# Reading a minibinder interface on a molybdopterin synthase subunit

The target is the sulfur carrier subunit of molybdopterin synthase from Acidobacteriota, or possibly one domain of it.

Target sequence: MTVRVLFFGAAADSAGIREAEVEVAKGLTAGELVESLKAKHPGLAGQKLLIAVDQEYVAASTPLEPGSEVAIFTPVSGG

Starting design, an 84-residue minibinder: SAFRELMEYLGFAEESKRRMGELGMGGRLPENLQSVADRSYSVMSEKSSSEEAKRERSRKYAALAEEARREREKARRALEAALQ

Modelled complex:
């Protein structure tokens, strides 16, 4: 299945990309996606990342759905 | 979308706060910039279990995005004026 990943702020700078369509296994969770992105973009490993799916914070255990919009960003106030 | 505009604003505010710290100006991010960021995080934490709740969240994002545009424009104009 495909999800659209958007990177913002320091996450975009660290990843070197602002948007990507990512093919993932069916049922992959939000937390698992974050770890996969860190593996693909080593610059992200040193960042405290926040994730929103379809404009809402979700639990890391939340399964992603096809066509989900996933925002990856960093906290302004230190988290 | 309003959400995307707001996310871009959060990146701007994050960078501004970081630069203020590096310059020794100590977390003196303008209160309006910080307020928009804090309220954005709060909206993202709300659960949208109904269509009415989803519409309200969308309205909150739109209002915050408008505030964010004004605050970024004010910051840009202040810099421009300082350079003249």

Every structure and binding effect described here is predicted by computation, and none is measured in a laboratory.

The binder meets the target with three helices. On helix 1, Phe3, Arg4, Met7 and Glu8 cover a patch that includes the target's Leu6, Phe8, Ala71 and Phe73. Residues from helices 1 and 2 surround the target's Val76, while binder Met44 lies against its Tyr57 and Phe73. On helix 3, Arg57 forms a salt bridge with the target's Glu56, and Tyr61 meets its Gln55.

Each step edits the baseline, meaning the best design so far, and is compared with it. All edits are to the binder.

## Around the target's Gln55 to Tyr57

We begin with K47R and Y61K together. Loop residue Lys47 only grazes the target's Glu56, while Tyr61 rests on the target's Gln55 and hydrogen-bonds to its backbone. Predicted binding falls sharply, and both edits are dropped. The model cannot place this variant reliably, so there are no new contacts to read. Losing the tyrosine is a plausible cause, but this step cannot separate the edits.

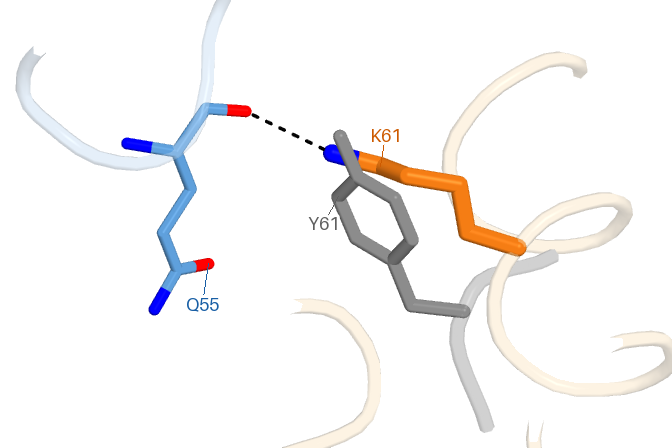
Y61K is shown beside the target's Gln55, with the old side chain gray, the new one orange and target residues blue. Here and below, any dashes link polar atoms that lie close in one sampled model; only those that persist from model to model count as bonds in the text.

S45G removes a helix 2 side chain that just brushes the target's Tyr57. The binder's predicted hold tightens, and S45G enters the baseline. Gly45 makes equally little contact, so the contacts do not explain the gain. Glycine may let the end of the helix settle more comfortably.

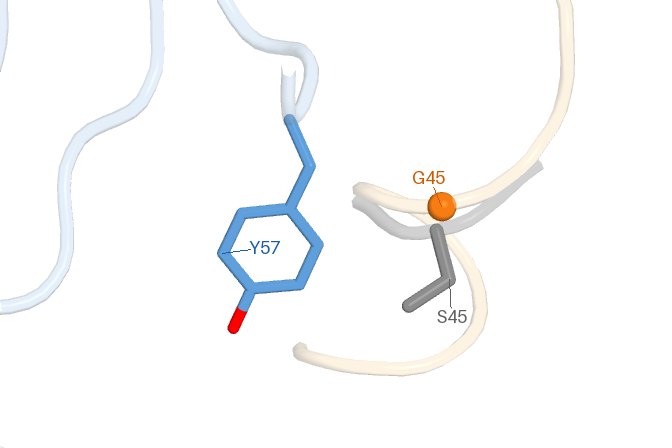
S45G is shown with the target's Tyr57.

## Helices 1 and 2, from Val76 to Tyr57

K17Y replaces a helix 1 lysine that, in the current baseline, hydrogen-bonds to the backbone of the target's Ser77. The binder is expected to bind more tightly, and the edit is carried forward.

Tyr17 itself has no lasting contact with the target. Instead, binder Gln34 gains a hydrogen bond to the Val76 backbone and a contact with Ser77. Binder Leu10 and Ala13 lose their packing on Val76, Leu10 also leaves Phe73, and binder Glu15 approaches the target's Asp13. The benefit is probably indirect, arising from a change in how the binder sits.

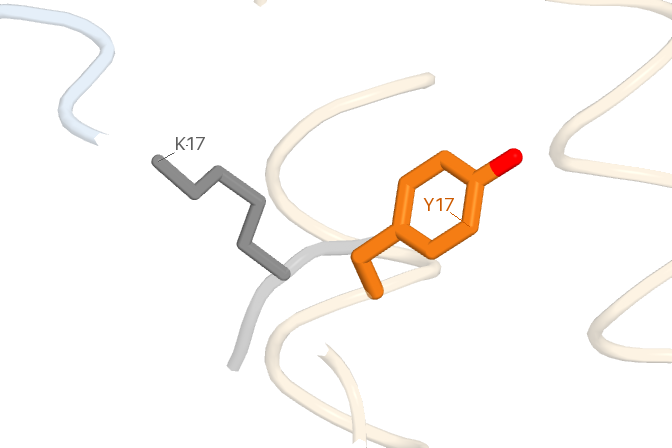
K17Y is shown with the old binder laid onto the new pose and no target residue near enough to draw.

M44V alters the helix 2 residue that leans on the target's Tyr57 and Phe73 and shares a backbone-to-backbone hydrogen bond with Tyr57. Think of it as a major downgrade to predicted binding, and one we discard. Val44 keeps the hydrogen bond and touches Glu56 and Tyr57, but no longer reaches Phe73. Binder Tyr41 also loses Tyr57. Methionine's long, flexible chain apparently spans the two rings in a way that short, branched valine cannot.

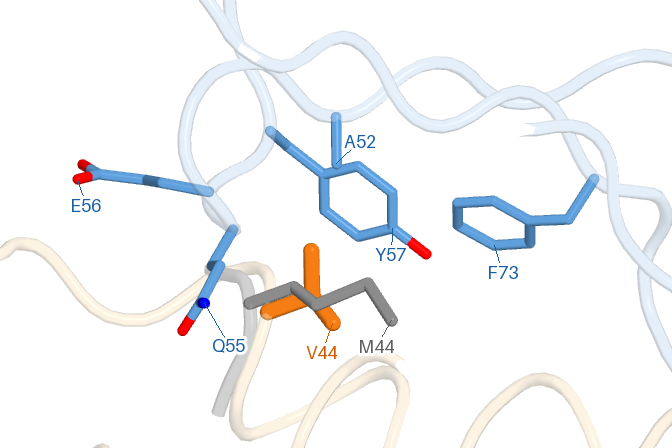
M44V is shown among the target's Ala52, Gln55, Glu56, Tyr57 and Phe73.

A37W puts a large ring on helix 2 where an alanine meets the target's Val76. Against the baseline, predicted binding is weaker, so Ala37 stays. Trp37 reaches the target's Leu50, Phe73, Pro75 and Val76. Binder Tyr41, however, trades Pro75 for Leu50 and loses its hydrogen bond to the Val76 backbone. The added contacts seem to come at the price of displacing a well-placed neighbour.

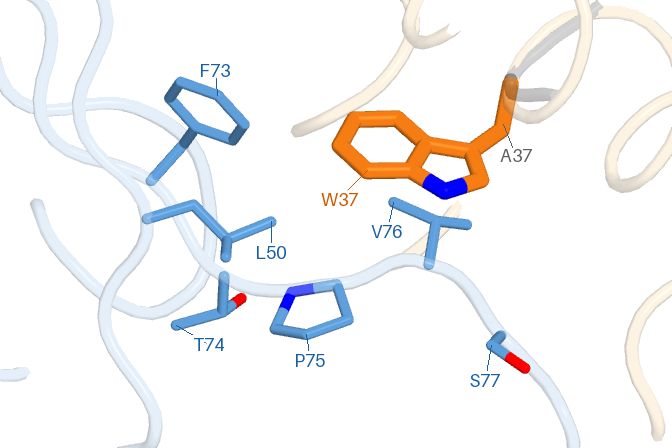
A37W is shown with the target's Leu50 and Phe73 through Ser77.

L33D and G45L come together on helix 2, where Leu33 skims the target's Val76 and Gly45 skims its Tyr57. Predicted binding goes down steeply, and neither is kept. Leu45 does rest on Tyr57, but Asp33 has no stable partner on the target. Binder Gln34 loses Val76 and Ser77, and Tyr41 shifts from Pro75 to Val76. Either the new charge or the new bulk could be responsible.

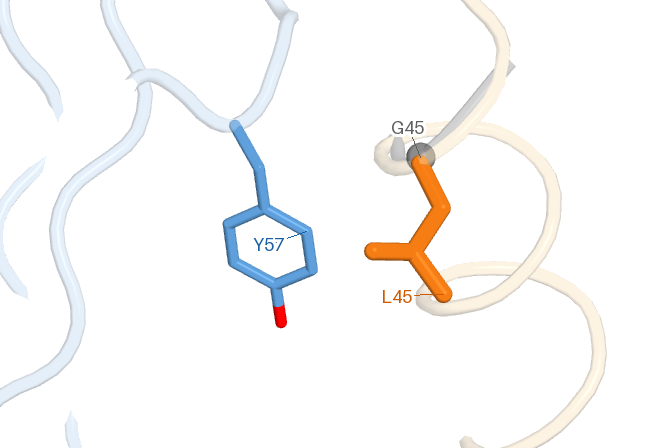
G45L is shown against the target's Tyr57.

## The start of helix 1 and the target's Phe8

S1T adds a methyl group to the binder's first residue, which has only glancing contact with the target's Gln55. The modelled hold loosens, and the edit is set aside. Thr1 touches Gln55 just as lightly, leaving no evident reason for the loss.

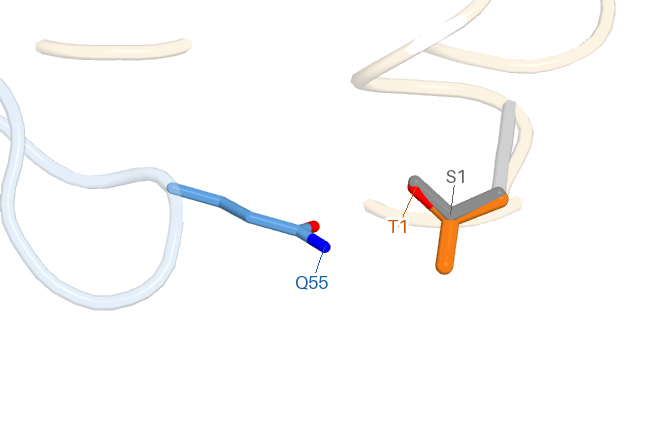
S1T is shown near the target's Gln55.

The next step pairs S1T, again beside Gln55, with R4I. Binder Arg4 lies across the target's Leu6 and Phe8 and, in this baseline, forms a salt bridge with its Glu19. It also sits near the target's own Arg4, a like charge. The binder is expected to bind less tightly, and the baseline stands.

Ile4 preserves the packing but removes both the repulsion and the salt bridge, while Thr1 still grazes Gln55. Since S1T is unfavorable alone, we cannot assign this loss to R4I.

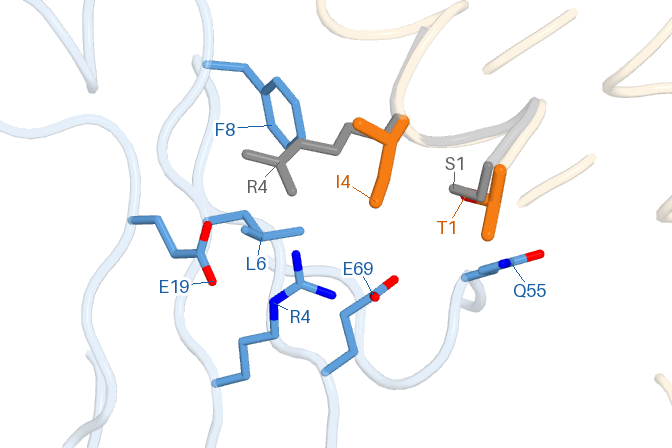
R4I and S1T are shown with the target's Arg4, Leu6, Phe8, Glu19, Gln55 and Glu69.

G11V adds a side chain to helix 1 at a point of faint contact with the target's Gly9. It amounts to a downgrade in predicted binding, so Gly11 remains. Val11 presses on the target's Phe8 and Gly9, while binder Tyr41 loses Tyr57. The added bulk may wedge the helix outward and disturb packing farther away.

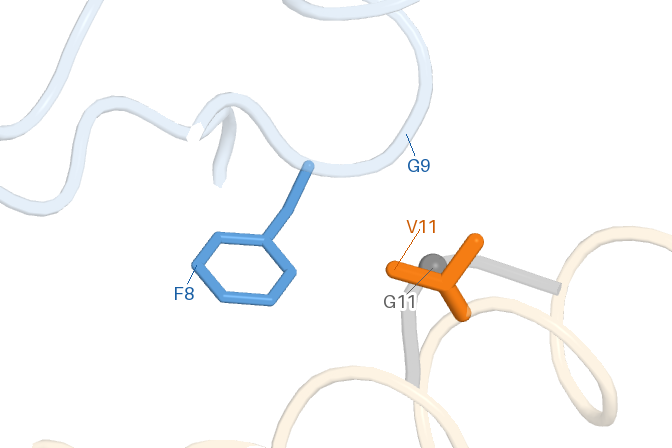
G11V is shown against the target's Phe8 and Gly9.

## The rim of the interface

E5V removes a charge from a helix 1 position with no consistent target contact. Compared with the baseline, predicted binding is about equivalent, and the edit is not adopted. Val5 also stays clear of the target, which probably explains the tolerance. Binder Gln34 loses its packing on Ser77 at no apparent cost.

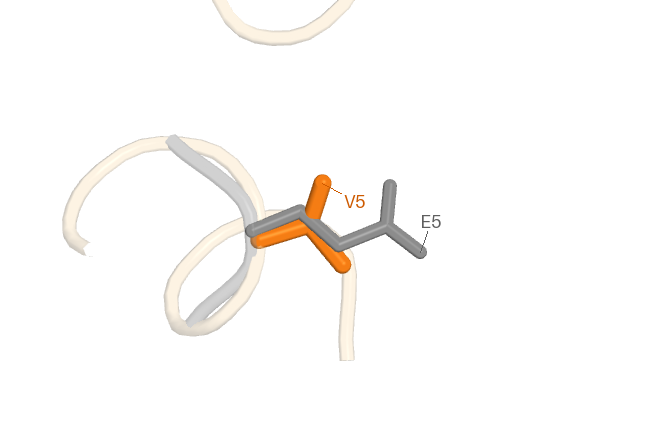
E5V is shown with no target residue close enough to draw.

E46A trims a loop glutamate that just grazes the target's Glu56. Predicted binding stays put, and so does the baseline. Ala46 is equally peripheral, suggesting that any repulsion between the two glutamates matters little. Binder Gln34 loses its hydrogen bond to Val76 and Tyr41 loses Pro75, so neither contact looks essential.

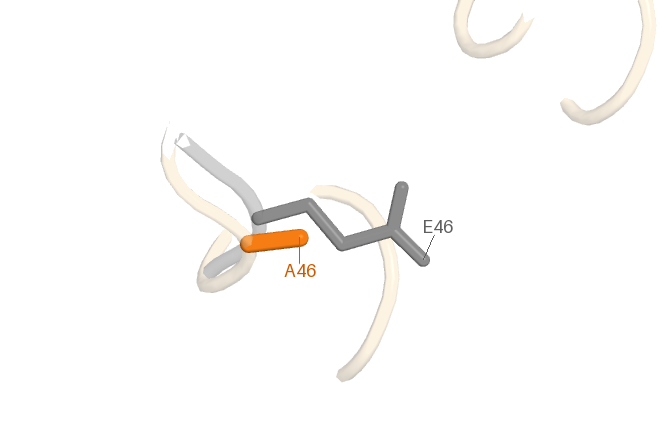
E46A is shown with no target residue within drawing range.

## The flanks of Val76, and Gln55 again

L10F and E15I both fall on helix 1. Leu10 now only brushes the target's Val76, and Glu15 lies near the like-charged Asp13. The predicted hold loosens greatly, and both edits are discarded. No dependable pose emerges. Phenylalanine might crowd the interface, or isoleucine might unsettle the helix, but the pair cannot tell us which.

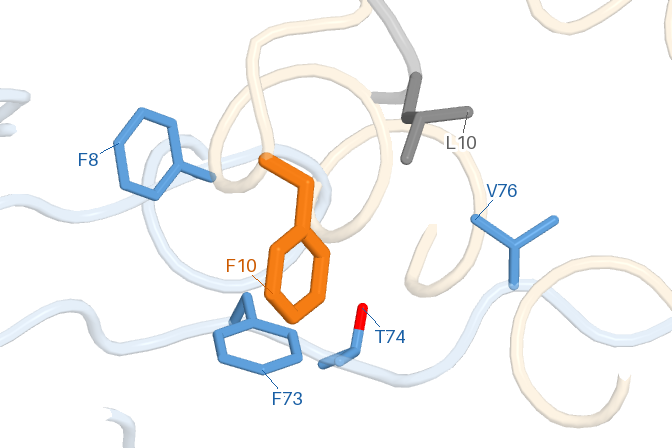
L10F is shown on the earlier design's pose, with the target's Phe8, Phe73, Thr74 and Val76.

L33I moves the branch point of the helix 2 leucine that skims the target's Val76. The binder is expected to bind far less tightly, so Leu33 stays. Ile33 makes no lasting target contact, and binder Tyr41 gives up Tyr57 and Pro75 for Val76. The variant containing L33D also shifted Tyr41. Leucine's particular shape may therefore help position helix 2, in a way that hydrophobicity alone does not.

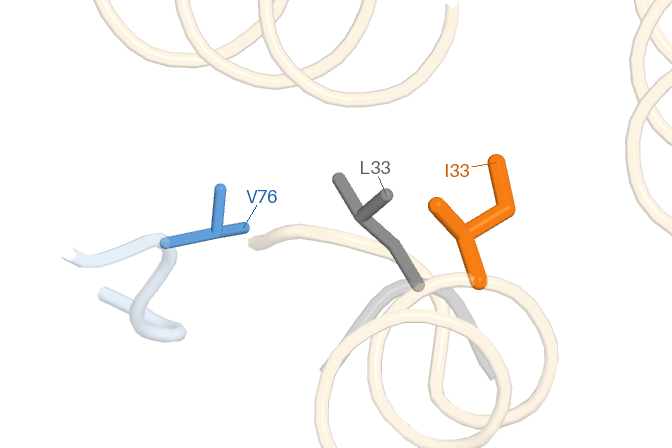
L33I is shown near the target's Val76.

Y61R changes only the helix 3 tyrosine that rests on the target's Gln55 and hydrogen-bonds to its backbone. Think of this as a severe downgrade to predicted binding; Tyr61 is retained. As with the variant containing Y61K, the model finds no trustworthy pose. A flexible, positive side chain seems a poor substitute for a rigid ring that both packs and presents a hydroxyl group.

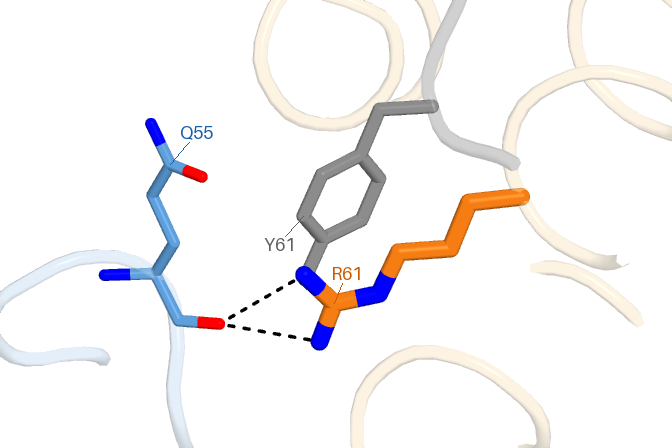
Y61R is shown beside the target's Gln55.

## Charges along the edges

E8D shortens a helix 1 glutamate lying on the target's Phe8, and E46R reverses the loop charge that grazes its Glu56. Relative to the baseline, predicted binding is about the same, and neither edit is kept. Asp8 retains Phe8 and adds a salt bridge to the target's Arg18. Arg46 remains marginal, and binder Gln34 loses Ser77. Exposed salt bridges often yield little because water competes for the charges, which may apply here.

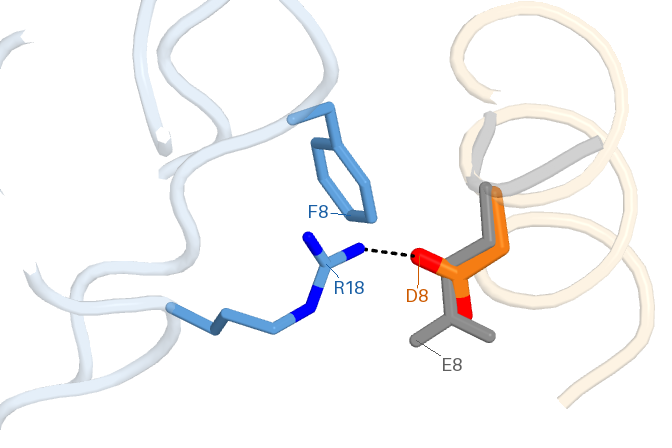
E8D is shown with the target's Phe8 and Arg18.

E15D shortens the helix 1 acid near the target's Asp13. Predicted binding holds steady, and Glu15 stays. Asp15 keeps the same negative charge near Asp13, so any repulsion presumably persists.

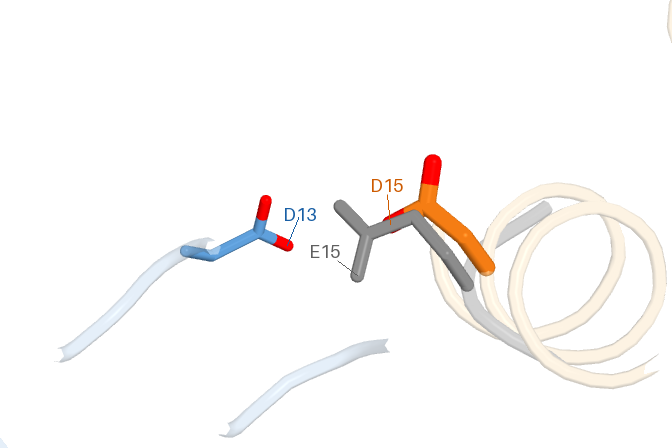
E15D is shown near the target's Asp13.

## Beside Val76 and Glu56

E14A and S48A introduce two alanines. Glu14, on helix 1, lies against the target's Val76, and loop residue Ser48 lightly touches its Glu56. The modelled hold tightens, and both edits join the baseline.

Ala14 keeps the Val76 contact, the backbone of Ala48 gains a hydrogen bond to Glu56, and binder Tyr41 loses Pro75. Removing a charge beside a hydrophobic valine could help, as could the new bond. Neither edit is tested alone, so the credit belongs to the pair.

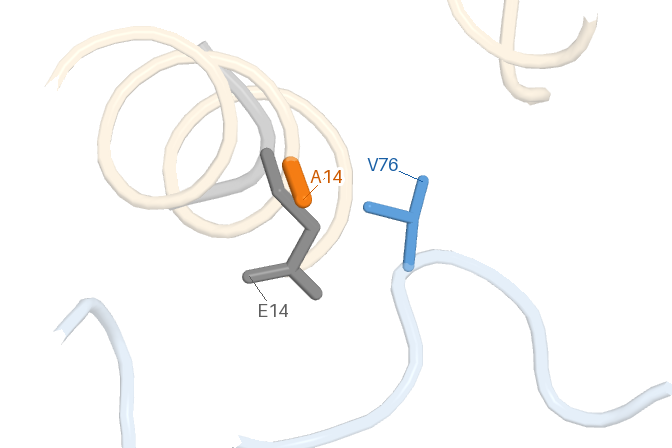
E14A is shown against the target's Val76.

A13V enlarges a helix 1 alanine that has no persistent target contact in this baseline. The binder is expected to bind much less tightly, and Ala13 stays. Binder Val13, Leu10 and Tyr41 all gain packing on the target's Val76, but Leu29 and Ala37 lose it, and Glu15 moves away from Asp13. The extra bulk probably pushes Val76 out of a better arrangement.

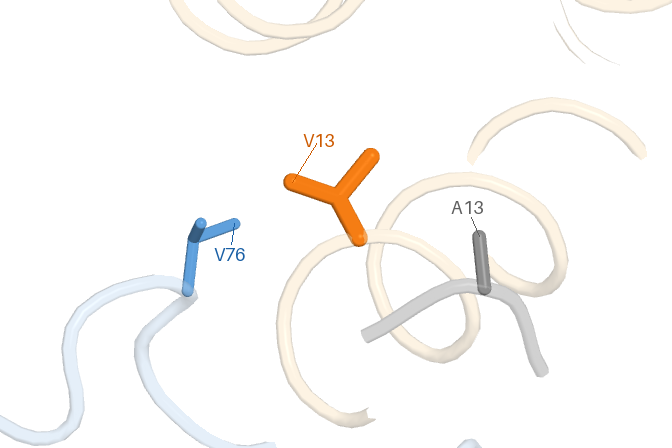
A13V is shown with the target's Val76.

## What this target wants from a binder

The best design carries E14A, K17Y, S45G and S48A. It is predicted to bind far better than the starting design, with a confidently modelled interface.

Final sequence: SAFRELMEYLGFAAESYRRMGELGMGGRLPENLQSVADRSYSVMGEKASSEEAKRERSRKYAALAEEARREREKARRALEAALQ

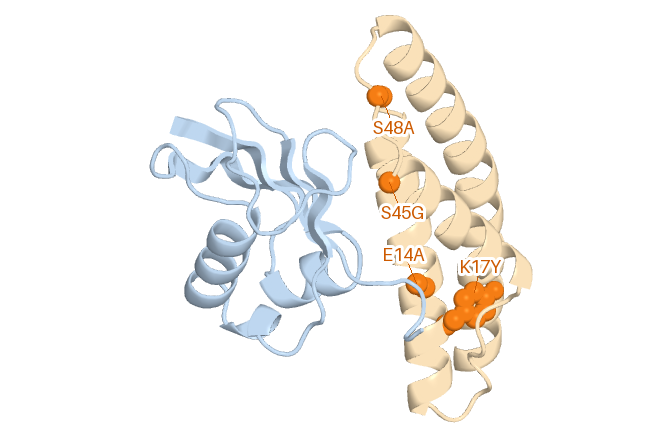
The final complex is shown with the target pale blue, the binder pale orange and the side chains that differ from the start as orange spheres.

The predictions favor a long hydrophobic side chain at binder position 44, where methionine spans the target's Tyr57 and Phe73, and tyrosine at 61 against Gln55. Binder Tyr41 also lies on Tyr57 and Phe73 and hydrogen-bonds to the Val76 backbone. It is never edited, but several unfavorable variants disturb it.

In the final model, binder Phe3, Arg4, Met7 and Glu8 cover the patch around the target's Phe8 and Ala71, with Arg4 paired to Glu19. Binder Arg57 and the Ala48 backbone engage the target's Glu56, while Ala14, Leu29 and Ala37 surround its Val76.

Around these contacts, the predictions favor small residues: glycine at 11 and 45, alanine at 13 and 37, and the alanine pair at 14 and 48. They also favor Ser1, Tyr17 and Leu33, although these scarcely touch the target. The charge changes tried at 5 and 46 make little predicted difference.

The models argue against shortening Met44, replacing Tyr61 with a positive residue, and adding bulk at 11, 13 or 37. On this target, a new contact is worth judging by what it displaces.